Designing a nanobody against a putative phospholipid-binding protein

Target sequence: MIGQASTLDTGCATEAYDSVRTHLMERQIAHRAFGRIYDLHVDCSGGRVVLQGRCRTYHTKQLAHEAALDLAESSARVDNQIVVG

Starting nanobody: QVQLVESGGGSAQPGGSLRLSCAVSGSIALIDAMGWFRQAPGKQRELVARIRNIDDSTNYADSVKGRFTISRDNGWNTVYLQSNSLKPEDSAVYYCNVIKLSFRTPDEIDYWGQGTQVTVSS

Residues are numbered sequentially along each chain, not by an antibody scheme. Every structure and binding outcome here is computed rather than measured.

The site is largely helical. The nanobody's CDR1 loop meets the target's Gln28, Leu71 and Glu73, while CDR2 lies against target Val20, His23 and Arg27. CDR3 runs past target Arg21 toward a hydrophobic patch around Met25. Each trial mutates the working design, the best nanobody so far, and is compared with it.

How does L30F, an aromatic ring for a leucine in CDR1, fare?

Result: It is predicted to be harmful. Leu30 makes a backbone hydrogen bond to target Gln28, but the variant cannot be placed reliably. The ring may fit poorly, though no contacts are available to show this.

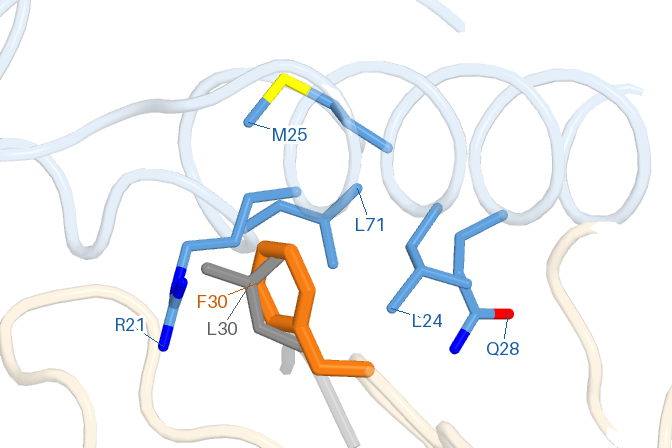
L30F near target Arg21, Leu24, Met25, Gln28 and Leu71, with the old side chain gray, the new one orange and target residues blue. These views use one predicted model apiece and draw its polar contacts as dashes; a bond that most other predictions lack is treated as absent in the text.

What about L30S/R104P/P106G, spanning CDR1 and CDR3?

Result: The calculation disfavors it. The binding position is again uncertain. Proline cannot reproduce Arg104's hydrogen bond to the backbone of target Ser75, serine shrinks position 30, and glycine may loosen the loop where Pro106 grazes target Arg21. Any could be responsible.

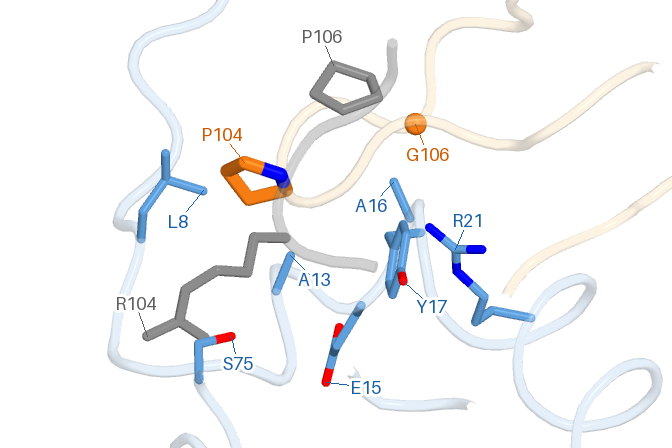
R104P and P106G with target Tyr17, Arg21 and Ser75.

What does F103W, a larger ring in CDR3, do?

Result: It is predicted to be helpful. Phe103 rests against target Met25, Val49, Ala72 and Ala76. Tryptophan keeps all but Ala76, reaches target Arg21, Thr22 and Cys44, and hydrogen-bonds to the backbone of target Gly11. It probably fills the pocket better, and its ring NH offers a donor that phenylalanine lacks. F103W joins the working design.

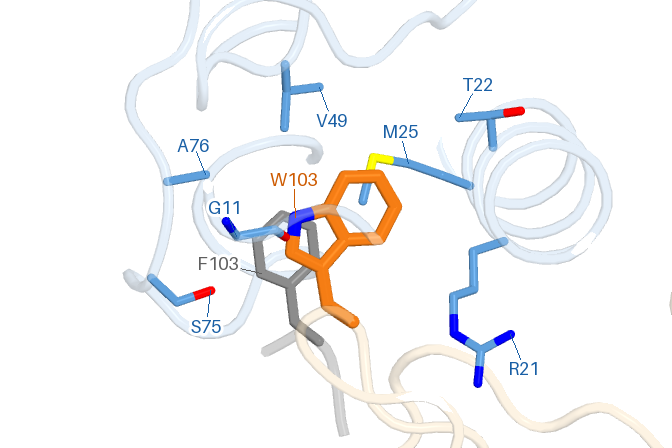
F103W among target Gly11, Arg21, Thr22, Met25 and Val49.

How does I28T/D32Y/S102Q, in CDR1 and CDR3, compare?

Result: It scores above the working design. Ile28 and Asp32 only brush the target, whereas Thr28 makes a backbone hydrogen bond to target Gln28 and Tyr32 lies against target Val20. Gln102 keeps serine's backbone bond to target Arg21, and Leu30's bond to target Gln28 reappears. A ring plausibly suits the greasy valine better than a charge does, but the credit cannot be divided. All three mutations are kept.

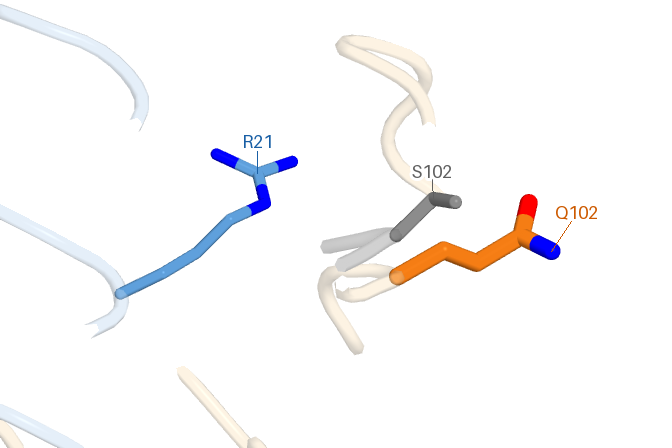
S102Q beside target Arg21.

What follows from N53S, a shorter polar side chain in CDR2?

Result: The variant is expected to be a weaker binder. Its backbone bond to target Arg27 survives, but the neighboring Ile54 loses its own. Framework Trp76 also leaves that arginine, and Leu30 leaves target Met25. Asparagine may help position the surrounding residues.

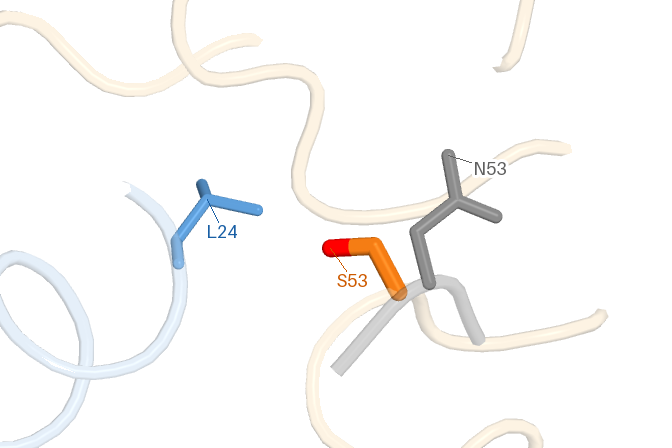
N53S near target Leu24.

How does I54V/Q102G, trimming CDR2 and CDR3, fare?

Result: It scores below the working design. Val54 trades target Val20 for Leu24 while still touching His23, and both mutated positions keep their backbone bonds. Thr28 and Leu30 gain contacts, but Trp103 loses target Thr22 and Arg104 loses its bond to target Ser75. Glycine may slacken CDR3, although its effect cannot be separated from valine's.

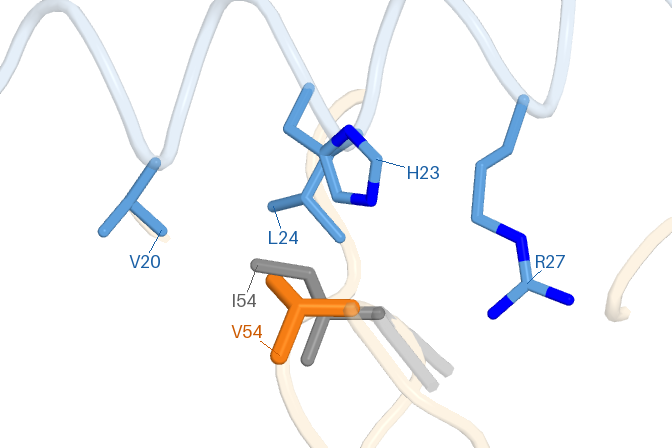
I54V with target Val20, His23, Leu24 and Arg27.

What about A29S/Q102R/W103F, in CDR1 and CDR3?

Result: It is predicted to be very harmful. Ser29 still touches target Leu71, and Arg102 adds a salt bridge to target Glu73. Phe103, however, gives up tryptophan's hydrogen bonds to target Gly11 and Tyr17 and its reach to Thr22 and Cys44. The earlier comparison of these rings makes W103F a likely contributor, and the new salt bridge does not rescue the combination.

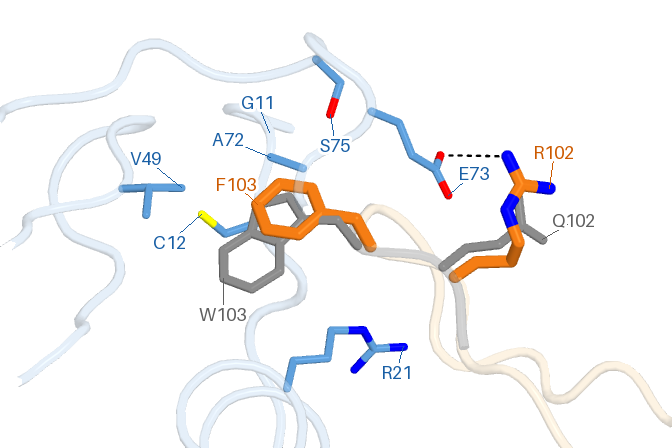
W103F and Q102R with target Gly11, Cys12, Val49, Ala72 and Glu73.

What does S27G, removing a small CDR1 side chain, do?

Result: The calculation disfavors it. Ser27 by now only skims target Glu73, glycine makes no lasting contact, and Trp76 slips off target Arg27. So little direct contact is lost that added loop flexibility may be the cause.

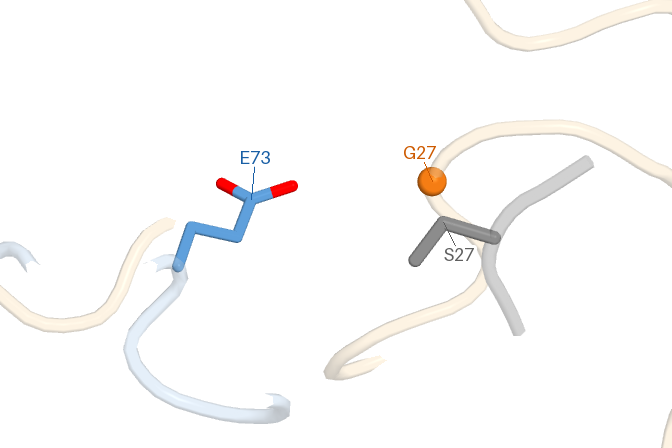
S27G near target Glu73.

How does L30E/I31T/R104K, in CDR1 and CDR3, compare?

Result: It scores far below the working design. No dependable binding position emerges. Leu30 sits against target Leu24 and Met25, an unwelcoming place for a negative charge, so L30E is a reasonable suspect. Yet Ile31, lightly touching target Leu24 and Gln28, and Arg104, bonded to target Ser75, change too.

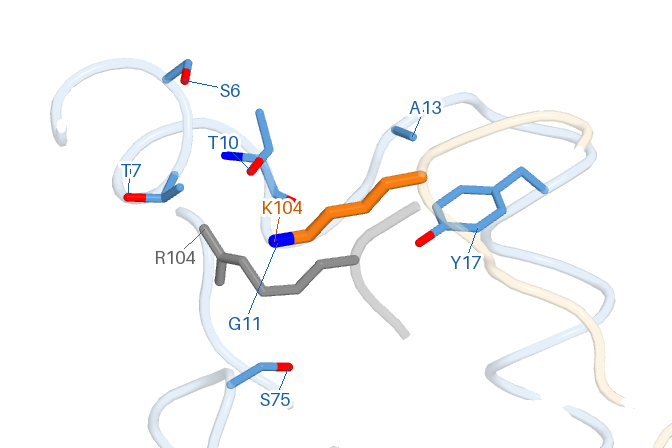
R104K near target Gly11, Tyr17 and Ser75, with the variant laid onto the earlier design's pose.

What follows from A33T/T105P, in CDR1 and CDR3?

Result: The calculation favors it. Position 33 makes no sustained contact before or after. Pro105 gives up threonine's backbone bonds to target Tyr17 and Arg21, and Arg104 loses its bond to target Ser75. The contacts do not explain the gain, though a change in loop shape might. Both mutations are carried forward.

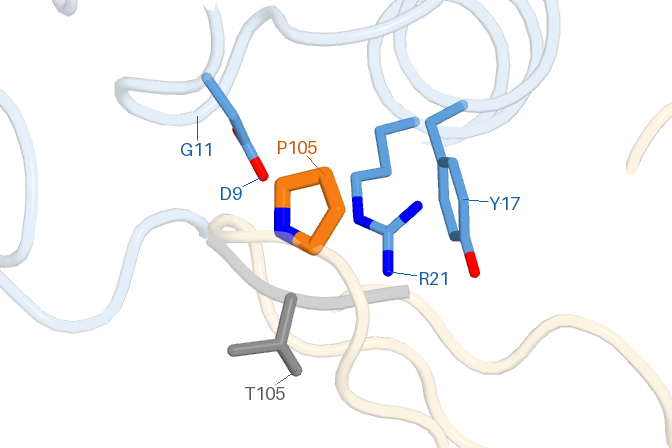
T105P near target Asp9, Gly11, Tyr17 and Arg21.

How does I54L/R104K/P105N, in CDR2 and CDR3, fare?

Result: It is expected to be a stronger binder. Leu54 shifts from target Val20 to Leu24, still touching His23 and keeping the backbone bond to Arg27, though not the one to His23. Lys104 settles against target Gly11 and Ser75, which arginine only grazes, and Asn105 restores a backbone bond to target Arg21. A closer CDR3 fit may contribute, but no mutation is tested alone. All three enter the working design.

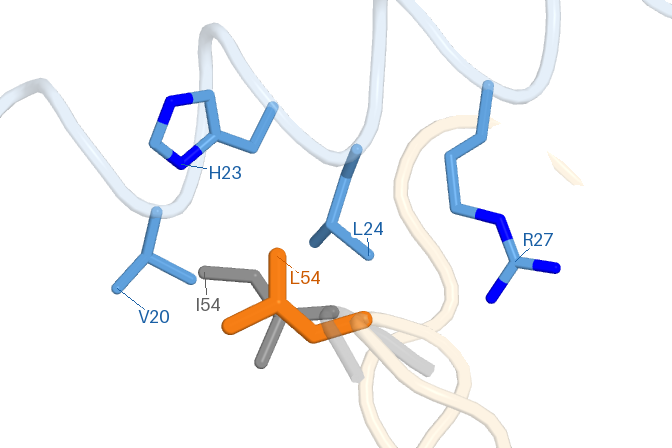
I54L with target Val20, His23, Leu24 and Arg27.

What about Q102W, a bulky ring in CDR3?

Result: It is predicted to be harmful. Trp102 retains the backbone bond to target Arg21 and adds contact with target Glu73. Meanwhile Thr28 and Leu30 lose their backbone bonds to target Gln28, and framework Asn74 gains one. The ring may nudge the nanobody at CDR1's expense.

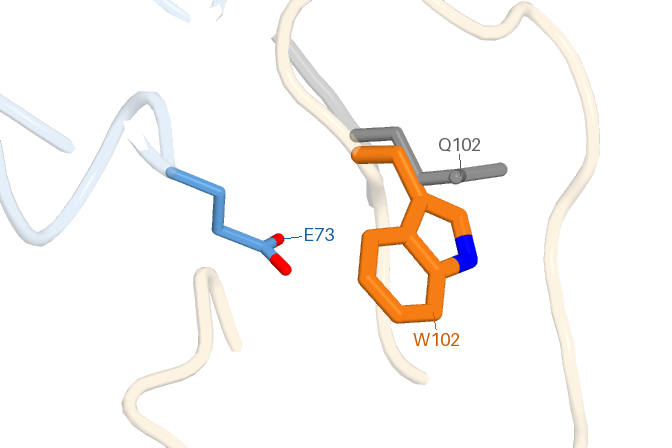
Q102W beside target Glu73.

What does L101K, a positive charge in CDR3, do?

Result: The variant is expected to be a much weaker binder. Leu101 lies against target Arg21 and Leu24, while lysine touches target Val20 and Leu24. Lys100 loses its salt bridge to target Glu73, Lys104 leaves target Gly11, and Trp76 moves from target Leu24 to His31. A positive charge probably sits badly between hydrophobic residues and an arginine.

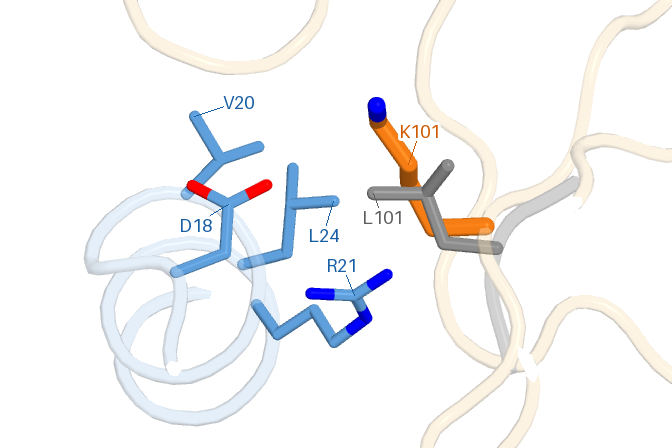
L101K with target Asp18, Val20, Arg21 and Leu24.

How does L30V/K100R/W103Y, in CDR1 and CDR3, compare?

Result: The calculation strongly disfavors it. The modelled position is unreliable, so the new contacts are unknown. These conservative-looking swaps alter Leu30's hydrophobic contact, Lys100's salt bridge and Trp103's pocket fit at once, and none can be singled out.

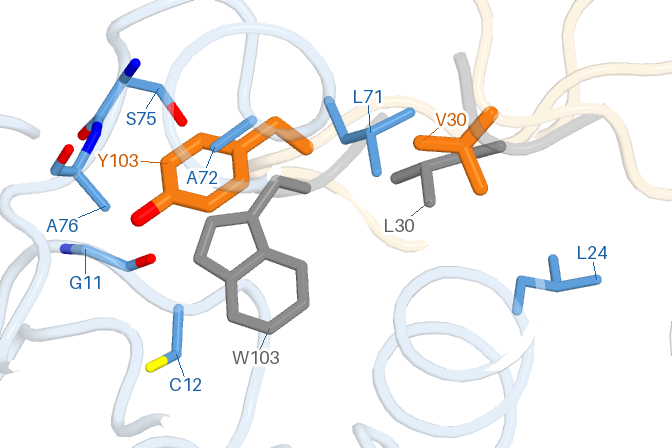
W103Y and L30V near target Gly11, Leu24, Leu71 and Ala72, with the variant laid onto the earlier design's pose.

What follows from T28Q/L30Y/I31V, all in CDR1?

Result: It scores far below the working design. Tyr30 reaches target Arg21 and Leu71, hydrogen-bonding to the latter's backbone, but leaves target Met25. Positions 28 and 30 both lose their backbone bonds to target Gln28, and position 31 stays marginal. Although Asn53 gains contacts, Ala29 leaves target Leu71, Tyr32 leaves target Leu24, and Leu54 loses its bond to target Arg27. The loop appears to sit differently, at a net cost.

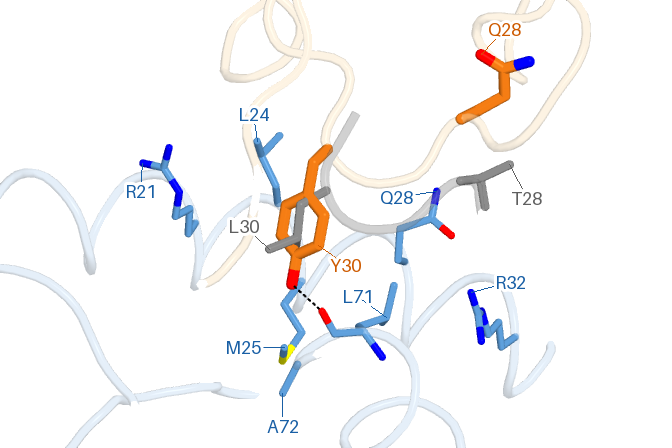
L30Y and T28Q with target Arg21, Leu24, Met25, Gln28 and Leu71.

How does W103M, a flexible hydrophobic side chain in CDR3, fare?

Result: It is disfavored by the calculation. Of the pocket that tryptophan fills, methionine holds only target Met25. The bond to target Gly11 disappears, as does Leu30's contact with that same Met25. Hydrophobicity alone seems insufficient here.

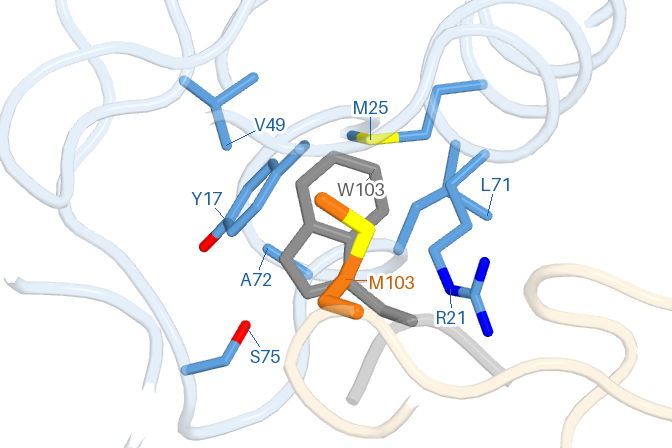
W103M among target Arg21, Met25, Val49 and Ala72.

What does Y32T, a smaller side chain in CDR1, do?

Result: It is predicted to be very harmful. Tyr32 covers target Val20 and Leu24, whereas threonine scarcely reaches Leu24. Both residues carry a hydroxyl, so the ring's size and hydrophobic surface are probably what count.

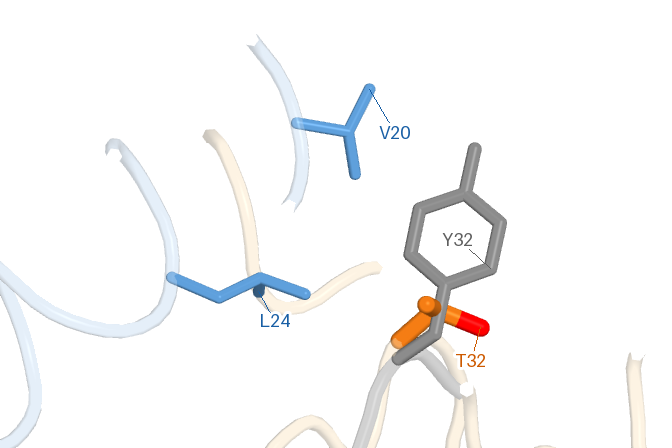
Y32T near target Val20 and Leu24.

The best design overall carries I28T/D32Y/A33T/I54L/S102Q/F103W/R104K/T105N. It scores far above the starting nanobody, and its interface is predicted with confidence.

Final nanobody: QVQLVESGGGSAQPGGSLRLSCAVSGSTALIYTMGWFRQAPGKQRELVARIRNLDDSTNYADSVKGRFTISRDNGWNTVYLQSNSLKPEDSAVYYCNVIKLQWKNPDEIDYWGQGTQVTVSS

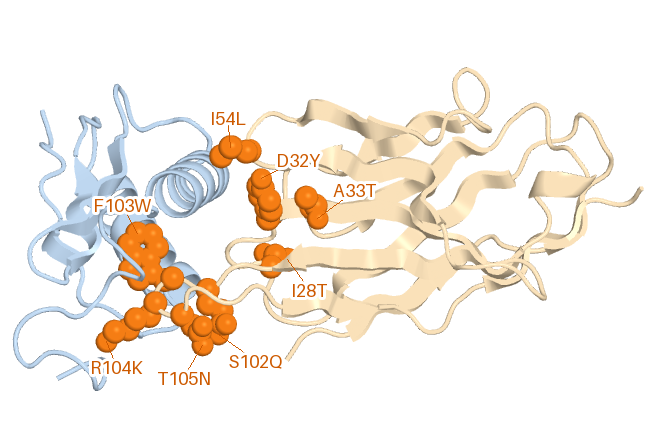
The final complex, with the target pale blue, the nanobody pale orange and side chains that differ from the start as orange spheres.

The predictions favor a nanobody that fills the target's pocket and covers the hydrophobic face of its neighboring helix. At position 103 they prefer tryptophan, which contacts target Met25, Cys44, Val49 and Ala72 and hydrogen-bonds to the Gly11 backbone. Around target Val20 and Leu24, they favor a large ring at position 32 and an uncharged, hydrophobic leucine at 101. Leu30, Leu54 and framework Trp76 complete that cover. Every variant replacing Leu30 scores lower, although only phenylalanine is tested alone.

Polar contacts surround this core in the model. Nanobody Lys100 pairs with target Glu73, and nanobody Asp56 with target Arg27. Backbone hydrogen bonds link positions 28 and 30 to target Gln28, 53 and 54 to target Arg27, and 102, 105 and 106 to target Arg21. Side chains can matter even where direct contact is slight or runs through the backbone, since Ser27, Asn53 and Gln102 each outscore their single replacements.

The predictions argue against a positive charge at 101, small side chains at 32, smaller ones than tryptophan at 103, bulky rings at 30 or 102, and glycine at 27. Above all, they favor keeping the loops seated together over winning a new contact that displaces existing ones.